Mutations in a nanobody against a Pseudoflavonifractor DUF4180 domain-containing protein

Target sequence: MFETVTKNGRVLALIPADRTIPDGDAALELAVSARYETDSARLVISKECFPPEFFWLSTGLAGEILQKWTNYGFRAAIFGDFSAYTEVSKSLRDFIYECNRGTAVFFVPTRQEAEERLSQV

Starting nanobody (both chains are numbered sequentially): EVQLVESGGGLVQPGGSLRLSCVGSGRTISQYYMGWYRQAPGQEPEFLARIGSSGSTRYADSVKGRFTISRDLAKSTVYLQMDYLKPEDTAVYYCNAWRPGVNGNAWGQGTQVTVSS

The predicted pose of the binder on its target:
Amino acid sequence: MFETVTKNGRVLALIPADRTIPDGDAALELAVSARYETDSARLVISKECFPPEFFWLSTGLAGEILQKWTNYGFRAAIFGDFSAYTEVSKSLRDFIYECNRGTAVFFVPTRQEAEERLSQV
Amino acid sequence: EVQLVESGGGLVQPGGSLRLSCVGSGRTISQYYMGWYRQAPGQEPEFLARIGSSGSTRYADSVKGRFTISRDLAKSTVYLQMDYLKPEDTAVYYCNAWRPGVNGNAWGQGTQVTVSS
């Protein structure tokens, strides 16, 4: 069961922080379930839902997951403290910077900011 | 909190095999996505393999076909079978237990694998 928030006229699906997103198939299944229950393709997700390898771009996991979501018309905002990864990975810093300049996927520090950013696109 | 202890590392010749073990205690490993990473000096950690709570597996491209992750839930142990070892496989190998939540990300102390003639 997914909770919702409506902001700026857009319904946002709140993903429970105990859900696991270990690969692209799980990511798509979760997104489709959320859309079915909430009529929203806008997903607010804690970074805790992802295994550590998501944040190492060379694993391909981030690309796999985000490609599934964007290909199927979903938008996502992932919130949390990414500093343990961004302090040691320039590629992740650059990736997050470019994602945040777009409209499909955001990486932000807080749930509130995730809701704001996702509601504006 | 799960505690992880790796073993099975050592010195091996190129082309050889090793099986690493990771014993979990404190909590059953069935609650976790268990995995293996490695790190060579001066390099970023490299993800190798993950086995999910359902038993599904994922491998890094660099080790597909050579490395196999498996587990024995009765022994609270996850394994990494490493075949056709190359000098570039030399690293400290770390076991990882992951699940969402406060105590959901645990690492072992690592075991050294050295591939050299």

All structures and outcomes here are computed rather than measured, and real binding may differ.

1. Y33S/R50A/P100F. In the starting binder, Tyr33 hydrogen-bonds to target Thr20 and lies against Thr20 and Pro22, Arg50 forms a salt bridge with target Glu53, and Pro100 rests on target Asp18 and Thr20. The mutant underperforms the start in silico by a wide margin. It has no reliable pose, plausibly because it sheds an aromatic ring and a charge pair while adding bulk at 100.

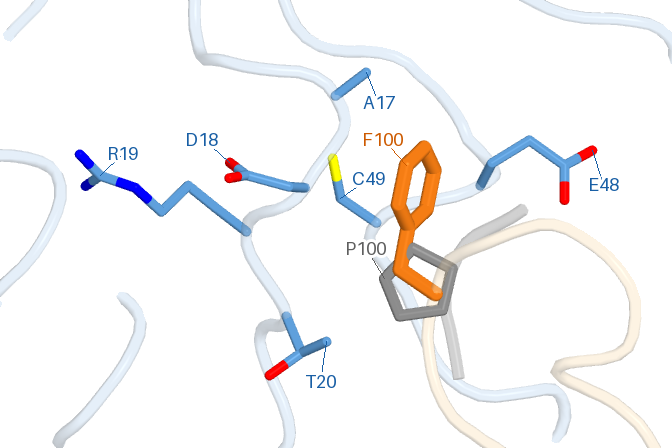
P100F beside target Asp18 and Thr20, with the old side chain gray, the new one orange and target residues blue. Throughout, dashed lines are the polar contacts of just the one model drawn; the text follows the consensus of the predictions, so the two can differ.

2. W98K/G101D/N105V. Binder Trp98 covers target Thr20 and Cys49 through Pro52, and hydrogen-bonds to the Phe50 backbone. Gly101 grazes target Glu48, and Asn105 grazes Pro52. This mutant is far inferior by the score. Its placement is uncertain. Lysine probably cannot replace a broad ring on this largely nonpolar patch, and Asp101 may repel Glu48.

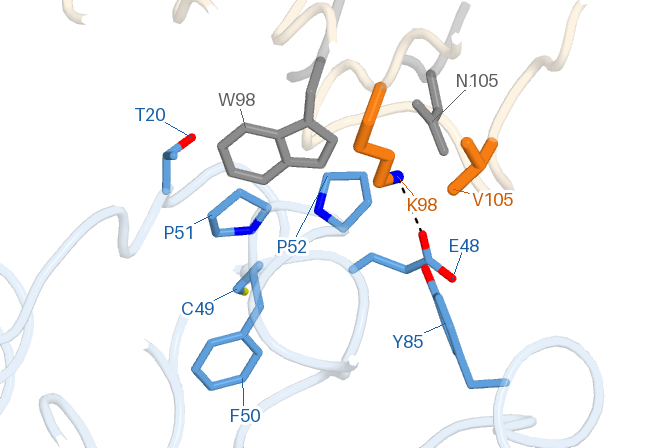
W98K/N105V with target Thr20, Phe50, Pro51 and Pro52.

3. R58N/G101R/N105L. Binder Arg58 pairs with target Glu64, lies along Leu61 and hydrogen-bonds to the Thr59 backbone, while Gly101 and Asn105 make only glancing contact. In silico, the mutant underperforms badly. No dependable complex emerges. Short, neutral asparagine cannot form the salt bridge, though either other mutation may contribute.

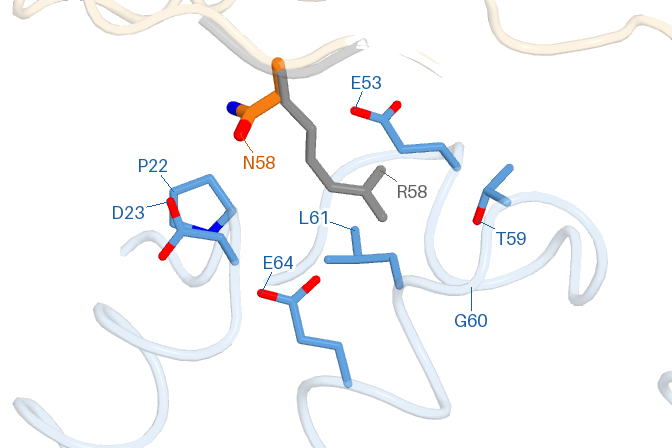
R58N, laid onto the earlier design's pose, near target Thr59, Leu61 and Glu64.

4. Y33F/R50K/G101S. These mutations remove the binder hydroxyl that bonds to target Thr20, shorten the partner of target Glu53, and add a side chain near target Glu48. The result is much inferior by the score. Its pose is unresolved, so the cause is unclear, but retaining a positive charge at 50 does not suffice in this combination.

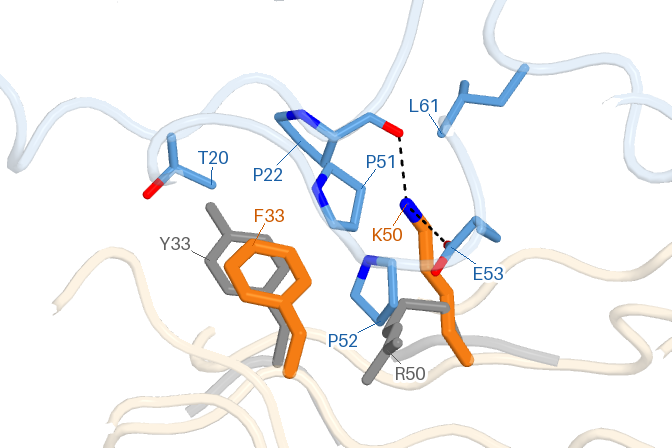
Y33F/R50K with target Thr20, Pro22 and Glu53.

5. Y33F/T57L/V102P. Binder Tyr33 contacts target Thr20 and Pro22, whereas Thr57 and Val102 have no consistent partner. The mutant outperforms the start in silico and becomes the running best. Phe33 keeps the ring contacts, and Leu57 and Pro102 add no stable ones, so contacts do not explain the gain. The hydroxyl appears dispensable, which points to R50K or G101S as the problem in mutant 4.

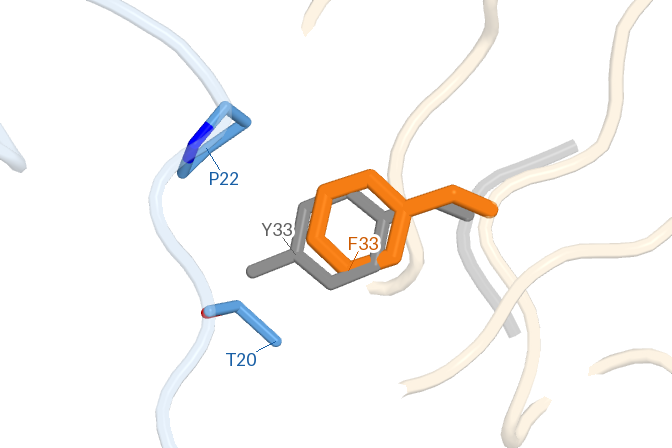
Y33F against target Thr20 and Pro22.

6. F33M/N96S/G101Y. Binder Phe33 sits on target Thr20 and Pro22, while Asn96 brushes Pro52 and Gly101 brushes Glu48. By the score, this mutant is far inferior to the running best. It cannot be placed with confidence. Flexible methionine may fit less well than a flat ring, or Tyr101 may crowd the CDR3 loop.

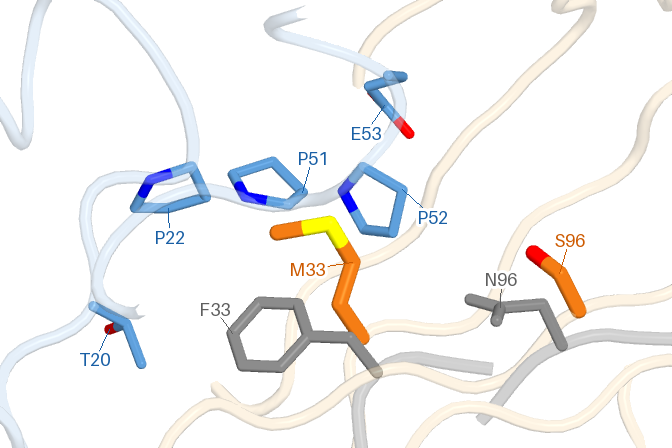
F33M/N96S with target Thr20, Pro22 and Pro52.

7. L57T/P100A. Binder position 57, which has no lasting contact, reverts to threonine, and the proline against target Asp18 and Thr20 becomes alanine. The mutant is superior by the score and replaces the running best. Ala100 keeps both contacts, Thr57 makes none, and Gly101 gains backbone-to-backbone hydrogen bonds with target Ala17 and Glu48. Removing the proline ring may let CDR3 settle closer, although the two mutations are not tested separately.

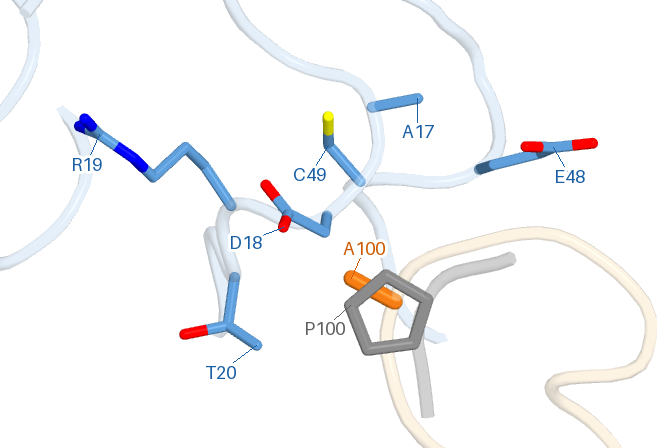
P100A among target Ala17, Asp18, Thr20 and Glu48.

8. R50Y/A100D/G101Y. Binder Arg50 pairs with target Glu53, Ala100 touches Asp18 and Thr20, and Gly101 bonds to the Ala17 and Glu48 backbones. The mutant underperforms the running best heavily in silico. No trustworthy pose is found. Likely liabilities are the missing salt bridge, an aspartate near two target acids, and bulk where the backbones meet.

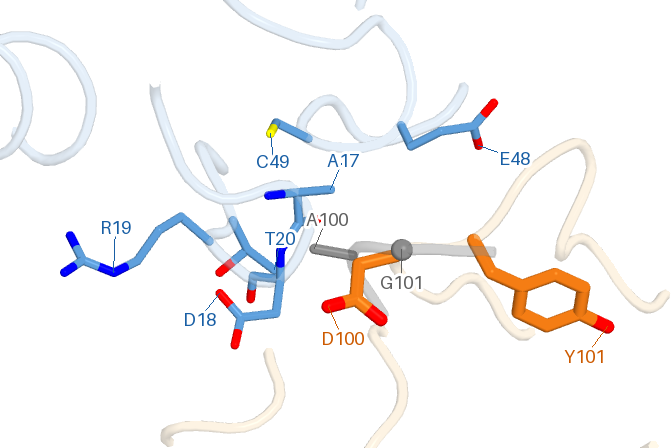
A100D/G101Y near target Ala17, Asp18 and Glu48.

9. R50N/R58M/G101N. The two binder arginines form salt bridges with target Glu53 and Glu64, respectively, and Gly101 supplies its backbone bonds. The score marks this mutant as greatly inferior. Its binding mode is undefined, consistent with leaving both glutamates without their positive partners, though Asn101 may share the blame.

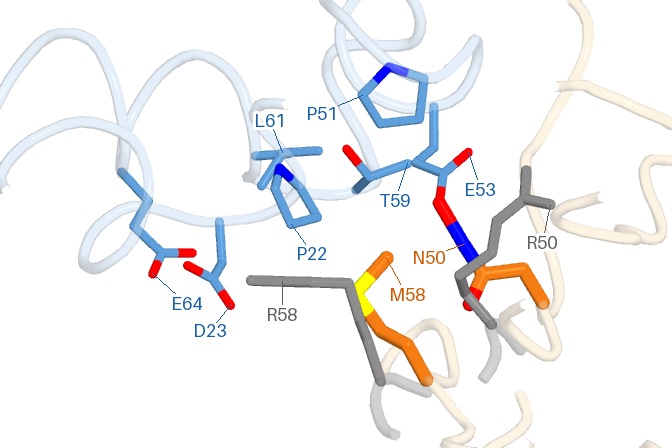
R58M/R50N facing target Glu53, Leu61 and Glu64.

10. A100N/G101R/P102N. In the running best, binder Ala100 meets target Asp18 and Thr20, Gly101 bonds to Ala17 and Glu48, and Pro102 now rests on Glu48. The mutant underperforms sharply in silico. Asn100 hydrogen-bonds to the target backbone at Ala17, Arg19 and Glu48, but Arg101 and Asn102 disengage. Binder Trp98 also loses its bond to target Phe50, and binder Glu44 leaves target Trp56. The new bonds apparently do not repay these losses.

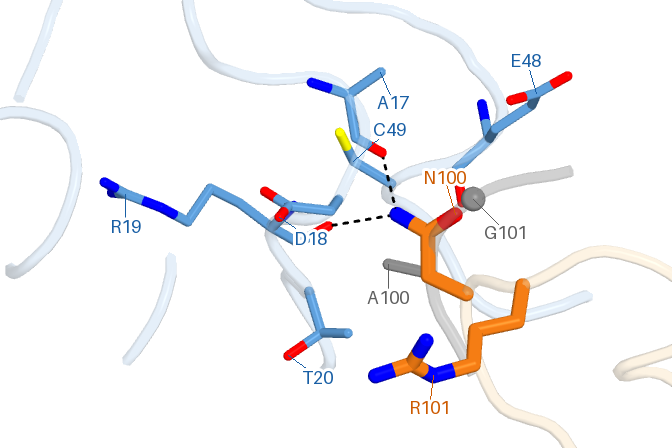
A100N/G101R with target Ala17, Arg19 and Glu48.

11. G101A/N105L. Binder Gly101 bonds to the backbone of target Ala17 and Glu48, and Asn105 only skims Pro52. The mutant is inferior by the score, and by a large margin. Ala101 touches Asp18 in place of those bonds, and Ala100 loses Thr20, although Leu105 lies against Pro52 and binder Asn103 reaches Glu48. Even a methyl group at 101 may disturb the loop, but its effect is not isolated from that of N105L.

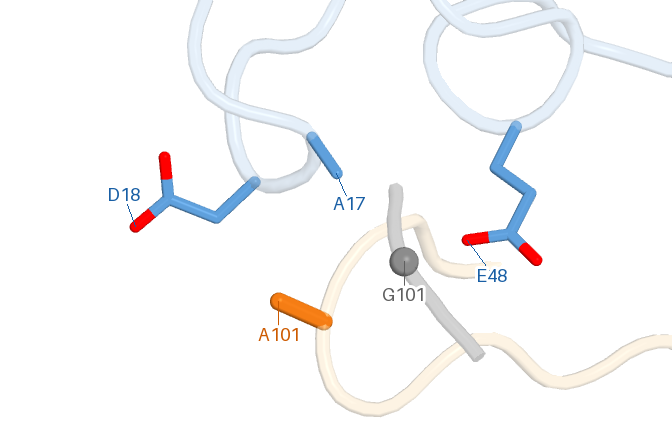
G101A beside target Ala17, Asp18 and Glu48.

12. R50Y/G101A/N105L. The preceding pair of mutations is combined with replacement of the binder arginine that pairs with target Glu53. Against the running best, the mutant underperforms severely in silico. Unlike mutant 11, it has no credible pose. R50Y is the only difference between them, suggesting that the salt bridge helps position the binder.

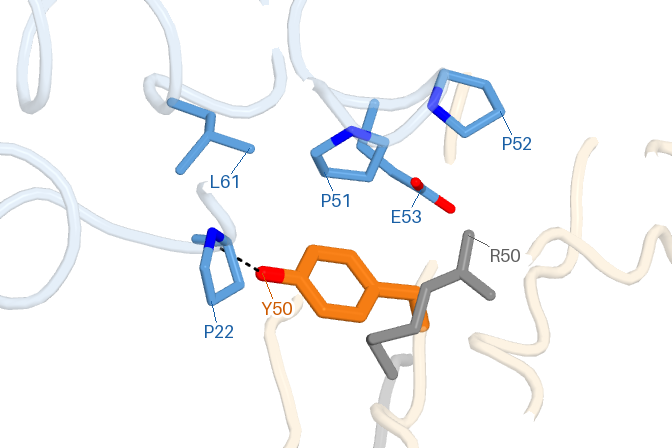
R50Y near target Pro51, Pro52 and Glu53.

13. F33I/R50N/R58K. Binder Phe33 covers target Thr20 and Pro22, while Arg50 and Arg58 pair with Glu53 and Glu64. By the score, the mutant is far inferior. Its orientation is uncertain. Lys58 preserves one charge, but losing the other along with the ring at 33 probably removes too much.

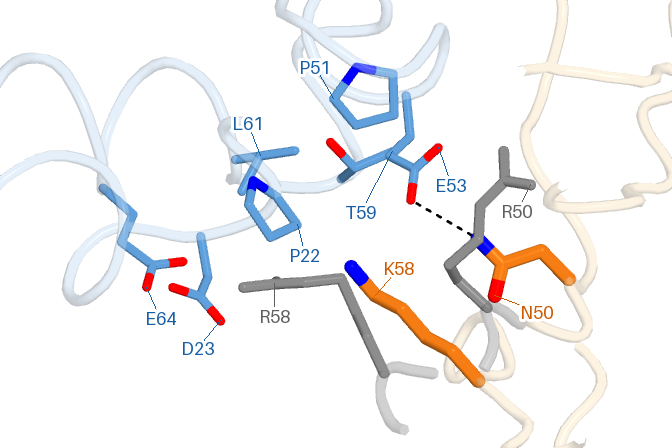
R58K/R50N with target Glu53, Thr59 and Glu64.

14. T28D/Y32D/A100G. Binder Thr28 and Tyr32 in CDR1 make no persistent contact, and Ala100 rests on target Asp18 and Thr20. This mutant outperforms the running best in silico and takes its place. Neither aspartate engages the target. Gly100 lightly touches target Ala17 through Thr20 and Glu48, while binder Trp98 trades target Cys49 for Pro22. A more flexible CDR3 may seat better, but the contacts do not show which mutation is responsible.

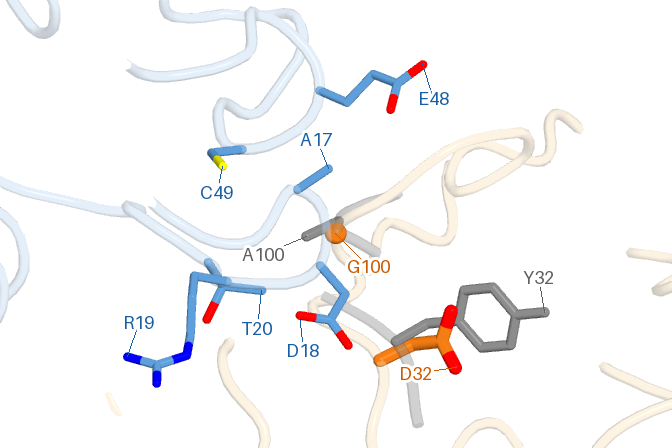
A100G/Y32D with target Ala17 through Thr20 and Glu48.

15. W98L/G101N. Binder Trp98 spans target Thr20, Pro22, Phe50, Pro51 and Pro52 and bonds to the Phe50 backbone. Gly101 retains its two backbone bonds. The mutant proves much inferior by the score. No convincing pose remains. Leucine is nonpolar but lacks the indole's breadth and hydrogen-bond donor, and Asn101 may compound the loss.

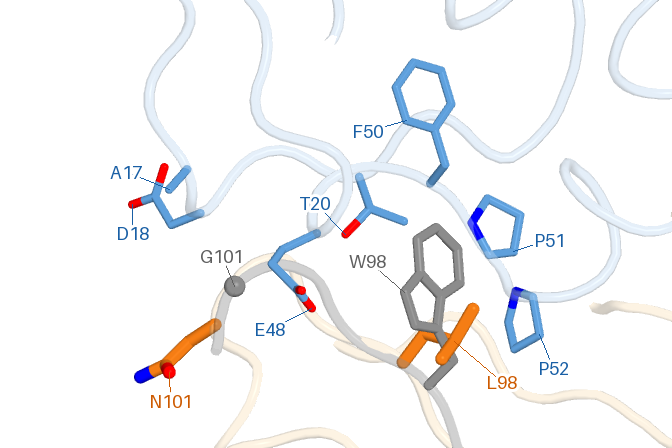
W98L/G101N near target Ala17, Glu48, Phe50 and Pro52.

16. R58L/N105V. Binder Arg58 engages target Thr59, Leu61 and Glu64, and Asn105 now lies against Pro52. In silico, this mutant underperforms by a long way. Val105 keeps its contact, but Leu58 holds none. Binder Tyr37 gains target Trp56 while losing its bond to the Glu53 backbone, and Gly101 loses its bond to Glu48. Removing the arginine is the likelier cause, perhaps allowing the binder to shift.

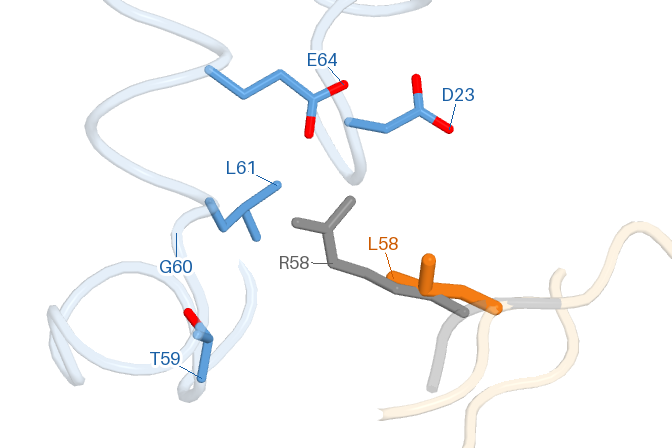
R58L opposite target Thr59, Leu61 and Glu64.

17. G100H/P102H. Binder Gly100 skims target Ala17 through Thr20 and Glu48, and Pro102 rests on Glu48. The mutant is greatly inferior by the score. His100 presses on Asp18 and Thr20, His102 hardly reaches Glu48, and Gly101 loses both backbone bonds. Binder Trp98 swaps target Pro22 for Cys49, and binder Tyr37 gains target Trp56. The bulky flanking rings probably pull Gly101 out of position.

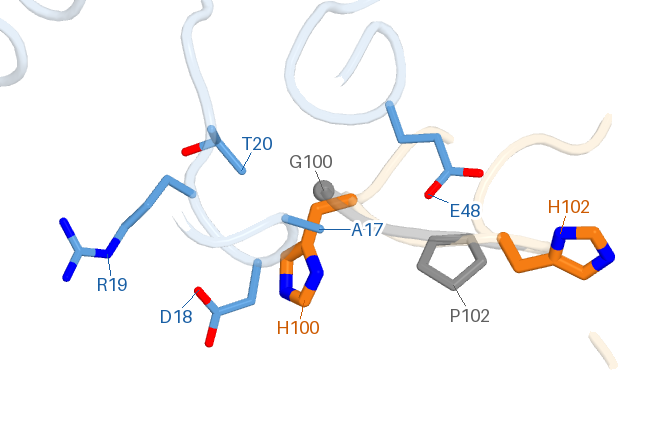
G100H/P102H with target Ala17, Asp18, Thr20 and Glu48.

The best design overall is mutant 14, carrying T28D/Y32D/Y33F/P100G/V102P relative to the start. It far outperforms the starting nanobody in silico, and its interface is predicted with confidence.

Final sequence: EVQLVESGGGLVQPGGSLRLSCVGSGRDISQDFMGWYRQAPGQEPEFLARIGSSGSTRYADSVKGRFTISRDLAKSTVYLQMDYLKPEDTAVYYCNAWRGGPNGNAWGQGTQVTVSS

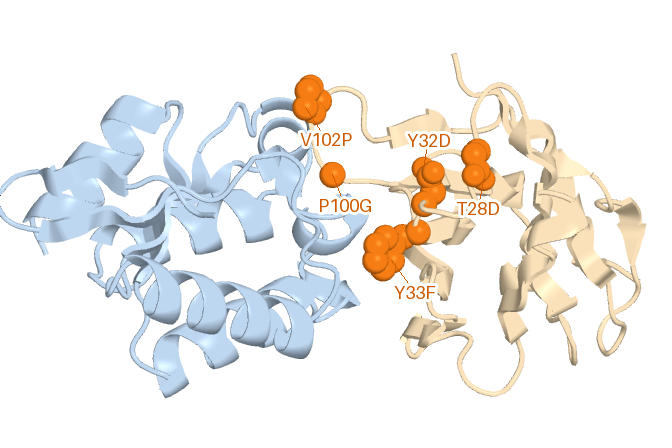
The final complex, with the target pale blue, the binder pale orange and side chains that differ from the start as orange spheres.

The predictions favor a binder with tryptophan at 98, covering the target's proline-rich patch and bonding to the Phe50 backbone, and an aromatic ring at 33 against target Thr20 and Pro22. They favor arginines at 50 and 58 to pair with target Glu53 and Glu64. Other binder contacts, never mutated here, come from the framework: Tyr37 on target Glu53, Phe47 on Glu53 and Thr59, Pro45 on Trp56, and Trp107 on Pro52.

In CDR3, the preferred pattern is glycine or alanine at 100, glycine at 101 and proline at 102, which brings the binder backbone against target Ala17 and Glu48. The changes to avoid are bulk at 100, any side chain at 101, loss of either arginine, and loss of the rings at 33 or 98. Because every mutant combines mutations, these preferences are inferred from recurring patterns.